The target was an archaeal ArsR family transcriptional regulator.

Target sequence: MSIEIDDDIIRKISELFLHSDAIKLLIALYGKEMALVSVAEEIAGKYAISILVKLKLARLYKVNRTIVIALTDKGRNISRAVWEIYSMWKGVKHATQAT

Starting antibody Fv, numbered sequentially along each chain: VH: EVQLQQSGPELVKPGASVKMSCKASGYTSTNSYMHWVKQKPGQGLEWIGYINLRYGNTKYNEKFKGKATLTSDKSSSTAYMELSSLTSEDSAVYYCARDGSDEYWGQGTLVTVSA VL: DIVMTQSPATLSVTPGDRVSLSCRASQSDVYFLHWYRQKSHESPRLLIKYAIISVSGIPSRFSGSGSGSDFTLSINSVEPEDVGVYYCQNFLEFILTFGSGTKLEIK

The predicted pose of the binder on its target:
């Protein structure tokens, strides 16, 4: 029995995880409707923004005299998964013994 | 305050190689990409490529593949660019630049290729 | 490959004039467009990012506008210190592309 795995999806996953700044931005945007692009840039830099837009995990919107970034539906799902991975490592690393 | 300090001017002969440096000082923890840009006298800016100072991965403008080699030393926060097989077309000021909310440029390294 | 076309190549003005510098991208939906000024014998300095967002510490007389493929840098009252070459720059997929520049002169 063989399992077919889409290599293009694997390449996208690999590209995302090669960039820790993109991962940081995904976690920071998790649960938010949108954020100012200036705030996102201060958190993770323009490279993180560019990666999320390229991978269609986020979009930029011009609103009056500012630019905002918002996660796509896929971006929200992936950001939740990434946040869960982050939380598992944080909890294992130096968690209190009560948990 | 972040500063990018580049190595001094170079006078070199055709066919030789030159290696220049760009040292970052101050707080640089949020962005790890260092770009290199060429500017011939009286001309515009031309992107050479970048190196990620944390992971060492690079990307080059196709025009500069085989001409420029980007490396870094994480322990000293220093990026390097080596130019090989120099010709008069390589005579220029070379800038390093770091992006972010506070974009930073080095002062430039003048390379003069003279027979 | 994206091409950034700037016009005019040179602009000669009197202090106090209002000026506009044009940048046209060969592709649409460009949001990662930045404006730089380079004074003589200096490194470029970022003025505007994301086409419209002023960098902290940049004089308020500088503003950016436009979207898609057509972008403008405006200086609403030119000062003598504004002499230099102005570049638009696109950042796409980690590739930096600079326009040819507009030289601003005081006559």
């Amino acid at each position: 029995m063989s399992i077919e795995i889409d290599d293009d999806i694997i390449r996208k996953i690999s590209e995302l995880f090669l960039h820790s700044d993109a991962i940081k931005l995904l976690i920071a945007l998790y649960g938010k409707e949108m954020a100012l692009v200036s705030v996102a840039e201060e958190i993770a830099g323009k490279y993180a923004i560019s990666i999320l837009v390229k991978l269609k995990l986020a979009r930029l919107y011009k609103v009056n005299r500012t630019i905002v970034i918002a996660l796509t539906d896929k971006g929200r799902n992936i950001s939740r998964a990434v946040w869960e991975i982050y939380s598992m490592w944080k909890g294992v690393k130096h968690a209190t013994q009560a948990t | 305050e972040v500063q990018l300090q580049q190595s001094g001017p170079e006078l070199v002969k055709p066919g030789a190689s030159v290696k220049m440096s760009c040292k970052a000082s101050g707080y640089t923890s949020t962005n790890s990409y260092m770009h290199w840009v060429k500017q011939k006298p009286g001309q515009g800016l031309e992107w050479i490529g970048y190196i990620n100072l944390r992971y060492g991965n690079t990307k080059y403008n196709e025009k500069f593949k085989g001409k420029a080699t980007l490396t870094s030393d994480k322990s000293s926060s220093t990026a390097y660019m080596e130019l090989s097989s120099l010709t008069s077309e390589d005579s220029a000021v070379y800038y390093c630049a770091r992006d972010g909310s506070d974009e930073y440029w080095g002062q430039g390294t003048l390379v003069t290729v003279s027979a | 490959d994206i091409v950034m076309t700037q016009s005019p190549a040179t602009l000669s003005v009197t202090p106090g004039d209002r000026v506009s510098l044009s940048c046209r991208a060969s592709q649409s939906d460009v949001y990662f467009l930045h404006w730089y000024r380079q004074k003589s014998h200096e490194s470029p300095r970022l003025l505007i990012k994301y086409a419209i967002i002023s960098v902290s510490g940049i004089p308020s007389r500088f503003s950016g506008s436009g979207s898609g493929s057509d972008f403008t840098l405006s200086i609403n009252s030119v000062e003598p210190e504004d002499v230099g070459v102005y570049y638009c720059q696109n950042f796409l997929e980690f590739i930096l592309t600079f326009g040819s520049g507009t030289k601003l002169e005081i006559k």

All structures and effects on binding were computational predictions, and none was measured.

## Round 1

The VH Y33D/VL Y50L variant was predicted to bind far less avidly than the starting design, which remained the working design. VH Tyr33 had hydrogen-bonded to target His19 and rested against Tyr47, while VL Tyr50 had lain against target Val37 and Glu41, hydrogen-bonding to the latter. The variant could not be placed reliably, but losing two rings that combined packing with hydrogen bonding was a plausible cause.

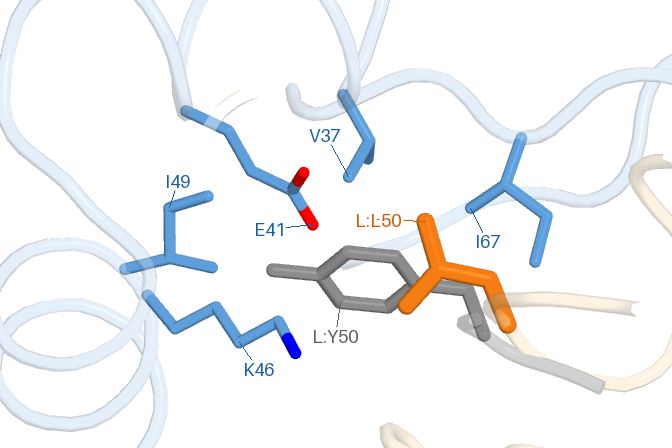
VL Y50L, with the old side chain in gray, the new one in orange and target residues, including Val37 and Glu41, in blue. These views use one predicted model apiece and draw its polar contacts as dashes; the text goes by what most predictions agree on, which may be fewer bonds.

## Round 2

The VH H35W/VH D99F variant bound much less tightly than the working design in the prediction. VH His35 had hydrogen-bonded to target Tyr47, and VH Asp99 had contacted target Lys46 and Tyr47. Two bulky aromatics may have crowded this patch, although no dependable structure emerged to show it.

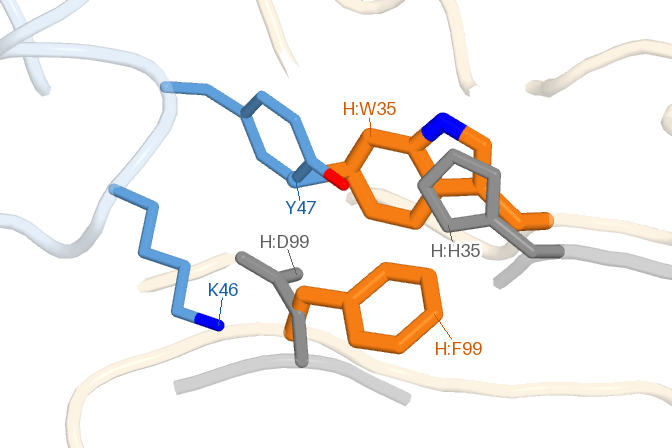
VH H35W/VH D99F beside target Lys46 and Tyr47.

## Round 3

In the VL K49G/VL F94N variant, the modelled hold on the target was far weaker. VL Lys49, a framework residue, had formed a salt bridge with target Glu41, and VL Phe94 had touched target His19, Tyr47 and Ile51. The new binding mode was uncertain. Glycine cannot form that bridge and asparagine offers little nonpolar surface, so either change could have contributed.

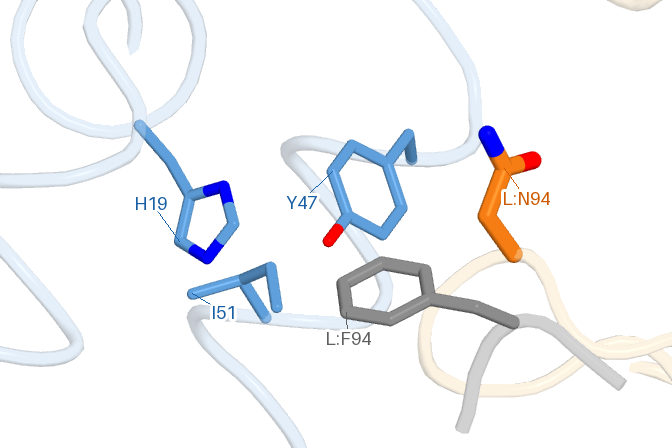
VL F94N near target His19, Tyr47 and Ile51.

## Round 4

Against the working design, the VL K49R/VL I52N variant lost heavily on predicted affinity, and its placement was unresolved. Arginine kept the charge that had paired with target Glu41 but altered its reach and shape. VL Ile52 had nestled against target Lys62, Arg65, Thr66 and Ile67, where polar asparagine may have packed poorly.

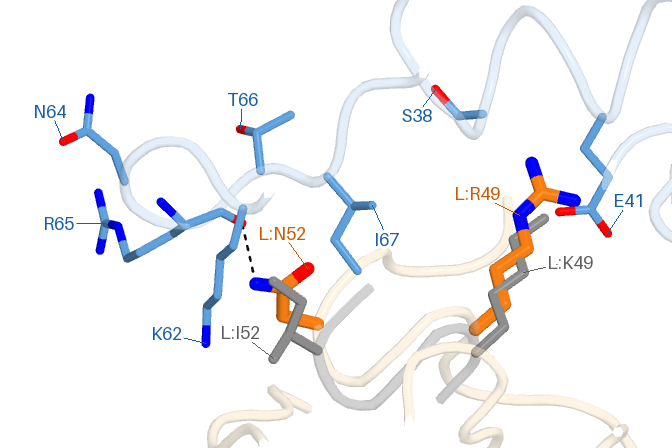
VL K49R/VL I52N with target Glu41, Lys62, Arg65, Thr66 and Ile67.

## Round 5

The VH R54M/VH Y55F variant was expected to bind about as well as the working design and was not kept. VH Arg54 had made no stable contact, and methionine only grazed target Ser20. Phenylalanine replaced the hydrogen bond from VH Tyr55 to that serine with packing, suggesting that the hydroxyl was dispensable.

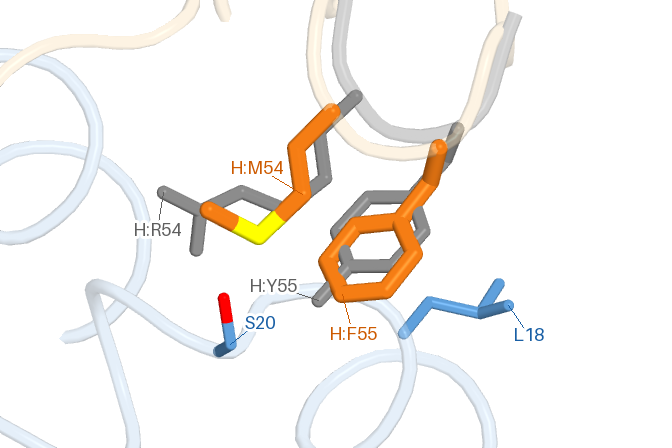
VH R54M/VH Y55F near target Leu18 and Ser20.

## Round 6

The VH D99N/VL F91M variant was computed to bind less tightly than the working design. Both original residues had pressed against target Lys46 and Tyr47, with VL Phe91 also reaching target Ser50. Removing a negative charge near the lysine or a ring near the tyrosine might explain the loss, but the new contacts could not be assigned.

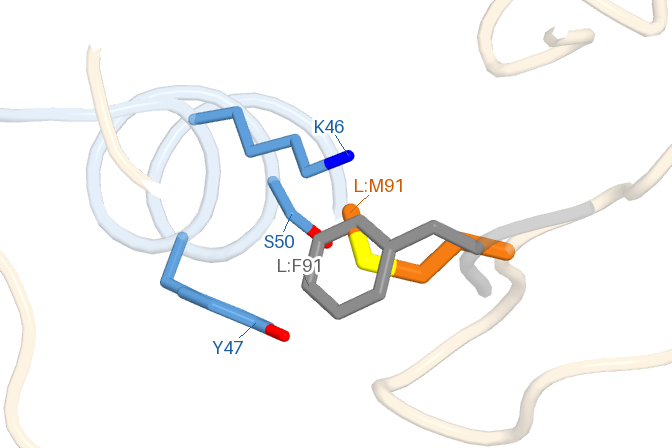
VL F91M beside target Lys46, Tyr47 and Ser50.

## Round 7

In the VH Y33Q/VH S101M variant, the predicted grip on the target was much weaker. VH Ser101 had only brushed target Glu41 and Glu42, whereas VH Tyr33 had engaged target His19 and Tyr47. No reliable complex was obtained. Glutamine can hydrogen-bond but lacks a ring for packing, and the longer methionine may also have fitted poorly.

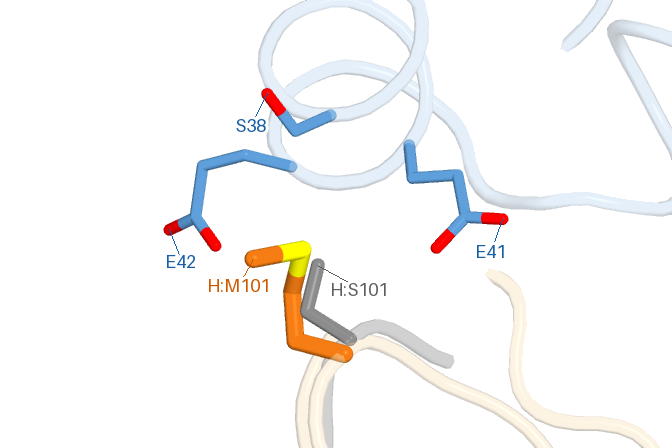
VH S101M near target Ser38, Glu41 and Glu42.

## Round 8

Compared with the working design, the VL Y31V/VL Y50K variant fell far behind on computed affinity. VL Tyr31 had covered target Leu60 and Ile67, and VL Tyr50 had covered target Val37 and Glu41. Although the variant's position was uncertain, a short valine and a flexible lysine probably could not replace these broad surfaces.

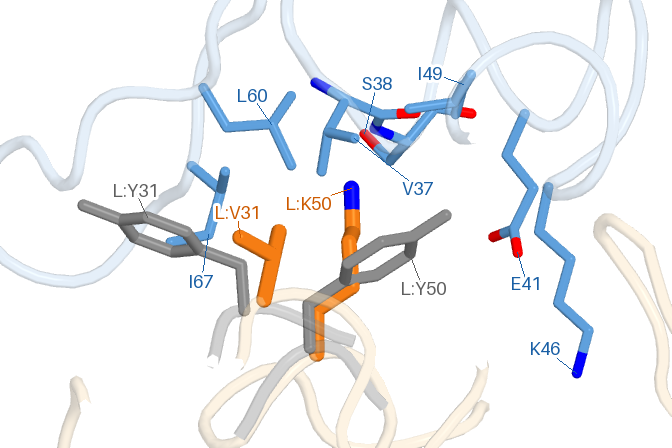
VL Y31V/VL Y50K laid onto the earlier design's pose, with target Val37, Glu41, Leu60 and Ile67.

## Round 9

The VH D102G/VL I52V variant was predicted to bind more avidly and became the working design. VH position 102 made no lasting target contact before or after. VL Val52 kept the packing against target Thr66 and Ile67 but not Lys62 and Arg65. Elsewhere, the VL Gly66 backbone gained a hydrogen bond to target Lys62 and VL Phe94 reached target Ser50, while VH His35 and VL Ile53 lost some packing. Valine may have let the light chain settle differently, or glycine may have relaxed CDR-H3, but neither was tested alone.

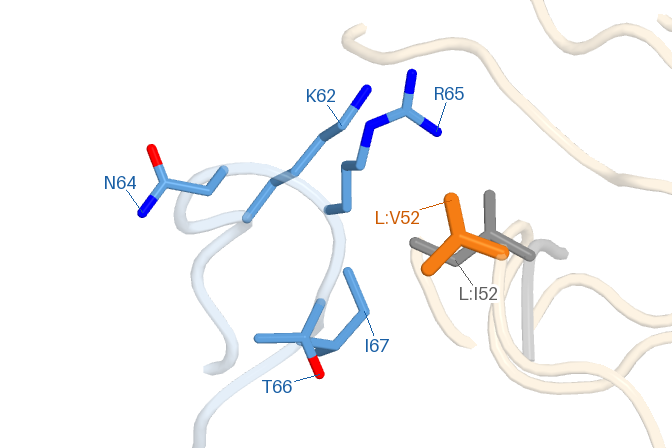
VL I52V with target Lys62, Arg65, Thr66 and Ile67.

## Round 10

The VH S101T/VL Y50G variant bound far less tightly in the model than the new working design, in which VH Ser101 lay against target Lys46. No trustworthy arrangement was found. Glycine removed the whole side chain that had met target Val37 and Glu41, plausibly a greater disturbance than threonine's added methyl group.

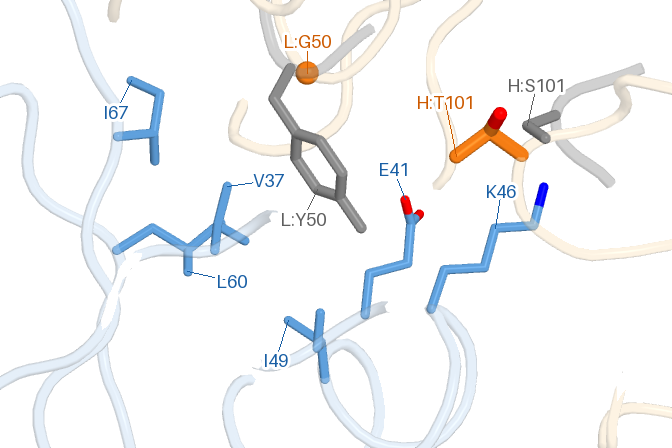
VH S101T/VL Y50G laid onto the earlier design's pose, with target Val37, Glu41 and Lys46.

## Round 11

In the VH S101N/VL Y50L variant, the computed hold on the target was weaker. VL Leu50 contacted target Val37 and Ser38 but lost tyrosine's packing and hydrogen bond with Glu41. VH Asn101 gave up target Lys46 and only skimmed Glu41, while VL Phe32 lost target Ser50 and Val53. New hydrogen bonds to target His19 and Lys62 apparently did not compensate.

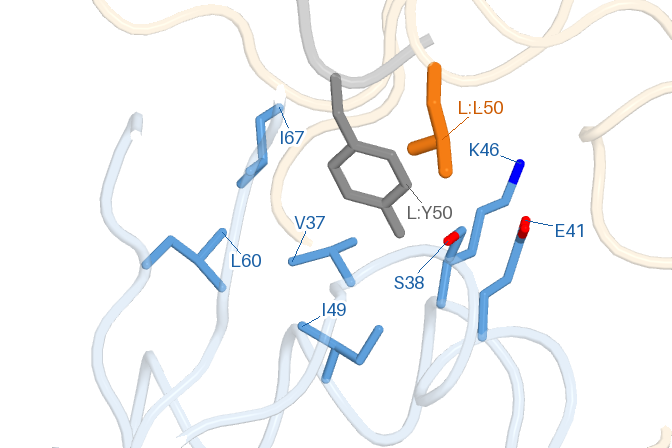
VL Y50L beside target Val37, Ser38 and Glu41.

## Round 12

Against the working design, the VH S101K/VL F32L variant won on predicted affinity, and both changes were carried forward. VL Leu32 retained phenylalanine's contacts with target Ser50, Val53 and Leu60, dropping Ile49. VH Lys101 left target Lys46 and lightly touched Glu42. VH His35 and VL Ile53 recovered their packing, although CDR-L3 shed some contacts and VH Asp99 came near the like-charged target Glu41. Lysine may have complemented the acidic patch and leucine may have suited the aliphatic one, but these mixed contacts did not clearly explain the gain.

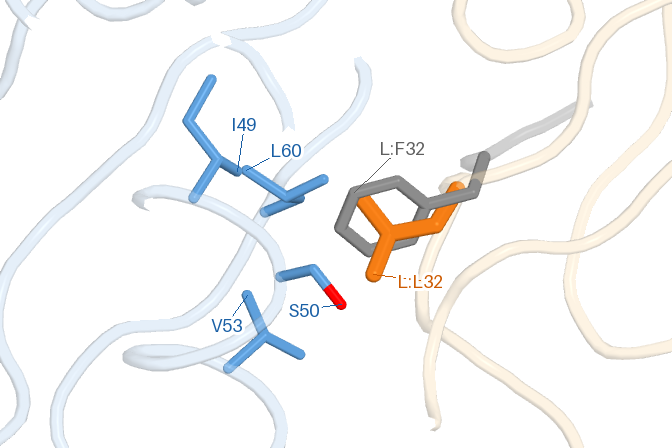
VL F32L with target Ile49, Ser50, Val53 and Leu60.

## Round 13

The VH T30I/VL Y50K variant was expected to bind much less avidly than the working design. The binder sat differently, and VH Ile30 lost threonine's faint contacts with target Lys24, Ile43 and Ala44. VL Lys50 formed salt bridges with target Glu41 and Glu42 and hydrogen-bonded to the Ser38 backbone, but lacked tyrosine's contact with Val37. Charge pairing thus seemed a poor substitute for the ring.

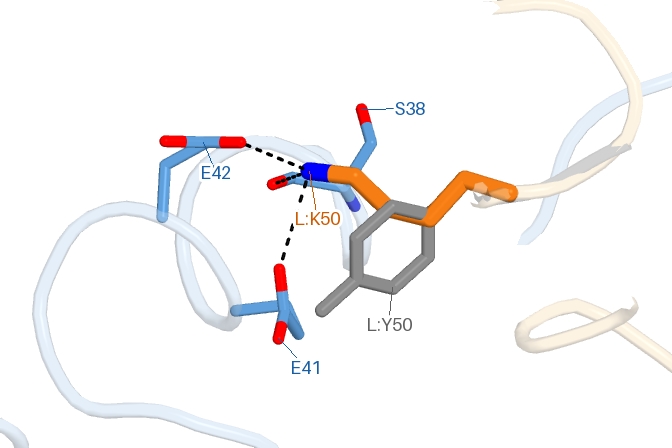
VL Y50K with target Ser38, Glu41 and Glu42, the old binder laid onto the new pose.

## Round 14

The VL I53E/VL F94P variant was modelled as binding about as tightly as the working design, which was retained. VL Glu53 kept isoleucine's contact with target Ile67, hydrogen-bonded to its backbone and also reached Thr66. VL Pro94 held on to target Ile51 but lost His19 and Tyr47, which gained packing from VH Tyr33 and VL Phe91, respectively. Gains and losses may have balanced.

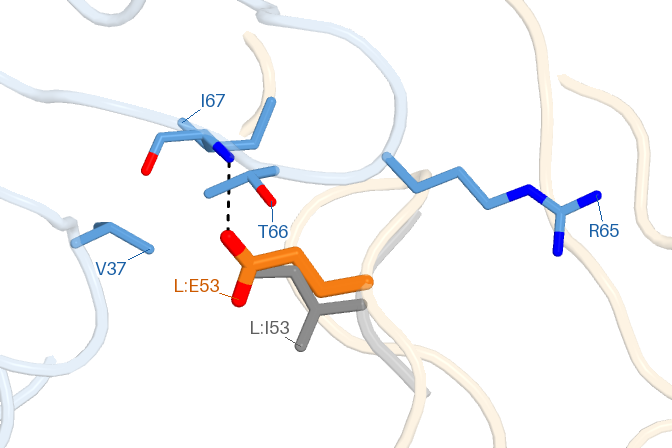
VL I53E near target Thr66 and Ile67.

## Round 15

In the VH H35Y/VL I53Q variant, the binder's predicted hold weakened. VH Tyr35 still lay against target Tyr47 but lacked histidine's hydrogen bond. VL Gln53 exchanged firm packing on target Ile67 for glancing contacts with Val37, Arg65 and Ile67, and VL Phe91 lost target Ser50. These losses seemingly outweighed new VH contacts with target Asp21, Glu42 and Tyr47.

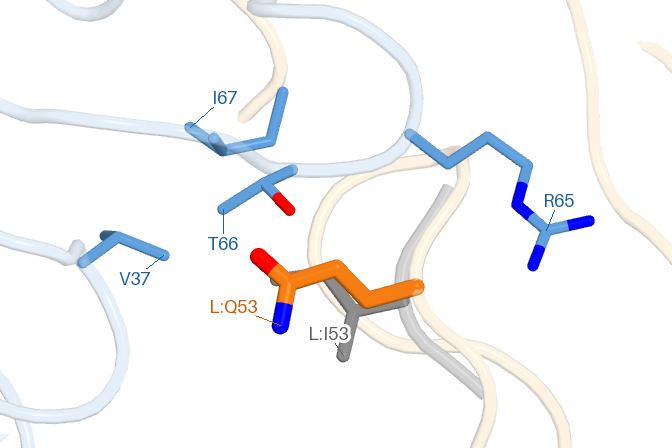
VL I53Q near target Val37, Arg65 and Ile67.

## Round 16

Set against the working design, the VH R54K/VL I53E variant tied on computed affinity and was not adopted. VH position 54 still had no consistent contact. VL Glu53 again packed against target Thr66 and Ile67 and bonded to the latter's backbone, suggesting that this arrangement was tolerated but offered little over isoleucine.

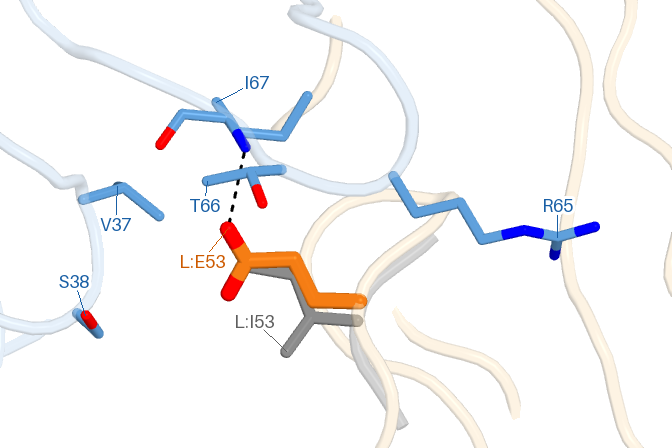
VL I53E with target Ser38, Thr66 and Ile67.

## Round 17

The VH K101Y/VL Y50V variant was predicted to bind far less avidly than the working design and could not be positioned with confidence. The VH change removed a positive charge near target Glu42. At VL position 50, valine lacked the reach and hydroxyl with which tyrosine had engaged target Val37 and Glu41. Both losses may have mattered.

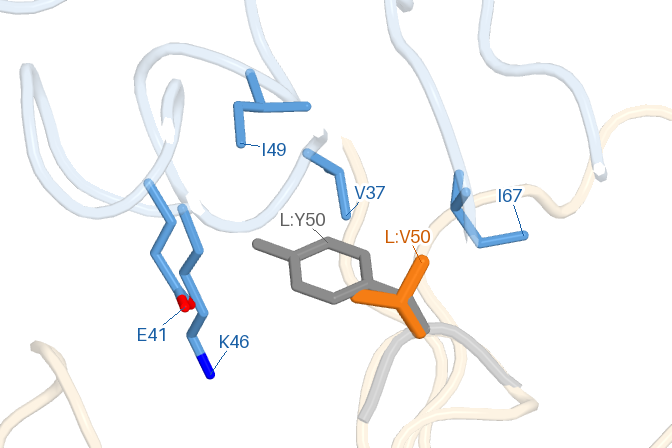
VL Y50V laid onto the earlier design's pose, with target Val37 and Glu41.

## Final design and target preferences

The best design came from round 12 and carried VH S101K/VH D102G/VL F32L/VL I52V. Its predicted binding was far better than that of the starting design, and its interface was modelled with moderate confidence.

Final sequence: VH: EVQLQQSGPELVKPGASVKMSCKASGYTSTNSYMHWVKQKPGQGLEWIGYINLRYGNTKYNEKFKGKATLTSDKSSSTAYMELSSLTSEDSAVYYCARDGKGEYWGQGTLVTVSA VL: DIVMTQSPATLSVTPGDRVSLSCRASQSDVYLLHWYRQKSHESPRLLIKYAVISVSGIPSRFSGSGSGSDFTLSINSVEPEDVGVYYCQNFLEFILTFGSGTKLEIK

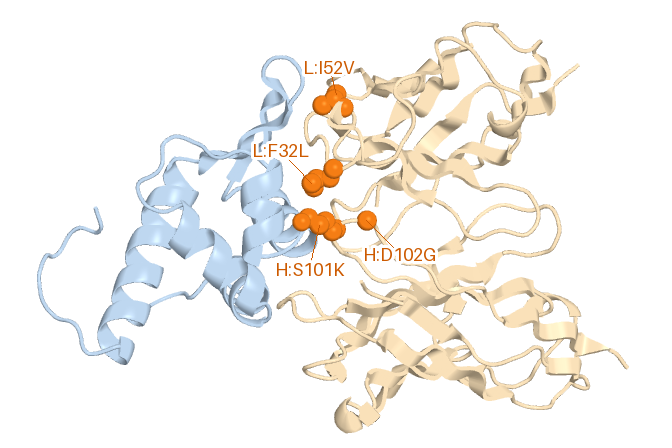
The final complex, with the target in pale blue, the binder in pale orange and side chains that differ from the start as orange spheres.

The predictions most consistently favored tyrosine at VL position 50, spanning target Val37 and Glu41, with VL Lys49 bridging to the same glutamate. Around target His19, Lys46 and Tyr47, they favored the hydrogen-bonding rings of VH Tyr33 and VH His35, together with VH Asp99 and VL Phe91. The final model also paired VH Glu103 with target Lys46. The nonpolar surface of target Val53, Leu60 and Ile67 suited VL Tyr31 and the aliphatic VL Leu32, Val52 and Leu92. Lysine and glycine at VH positions 101 and 102 each accompanied a gain, while VH positions 54 and 55 and VL positions 53 and 94 tolerated some substitutions.

Because changes always came in pairs, each single-residue preference remained an inference. The predictions argued against enlarging VH His35, stripping the ring from VH Tyr33 and replacing VL Lys49. Above all, they disfavored exchanging VL Tyr50, even for a lysine that formed new salt bridges.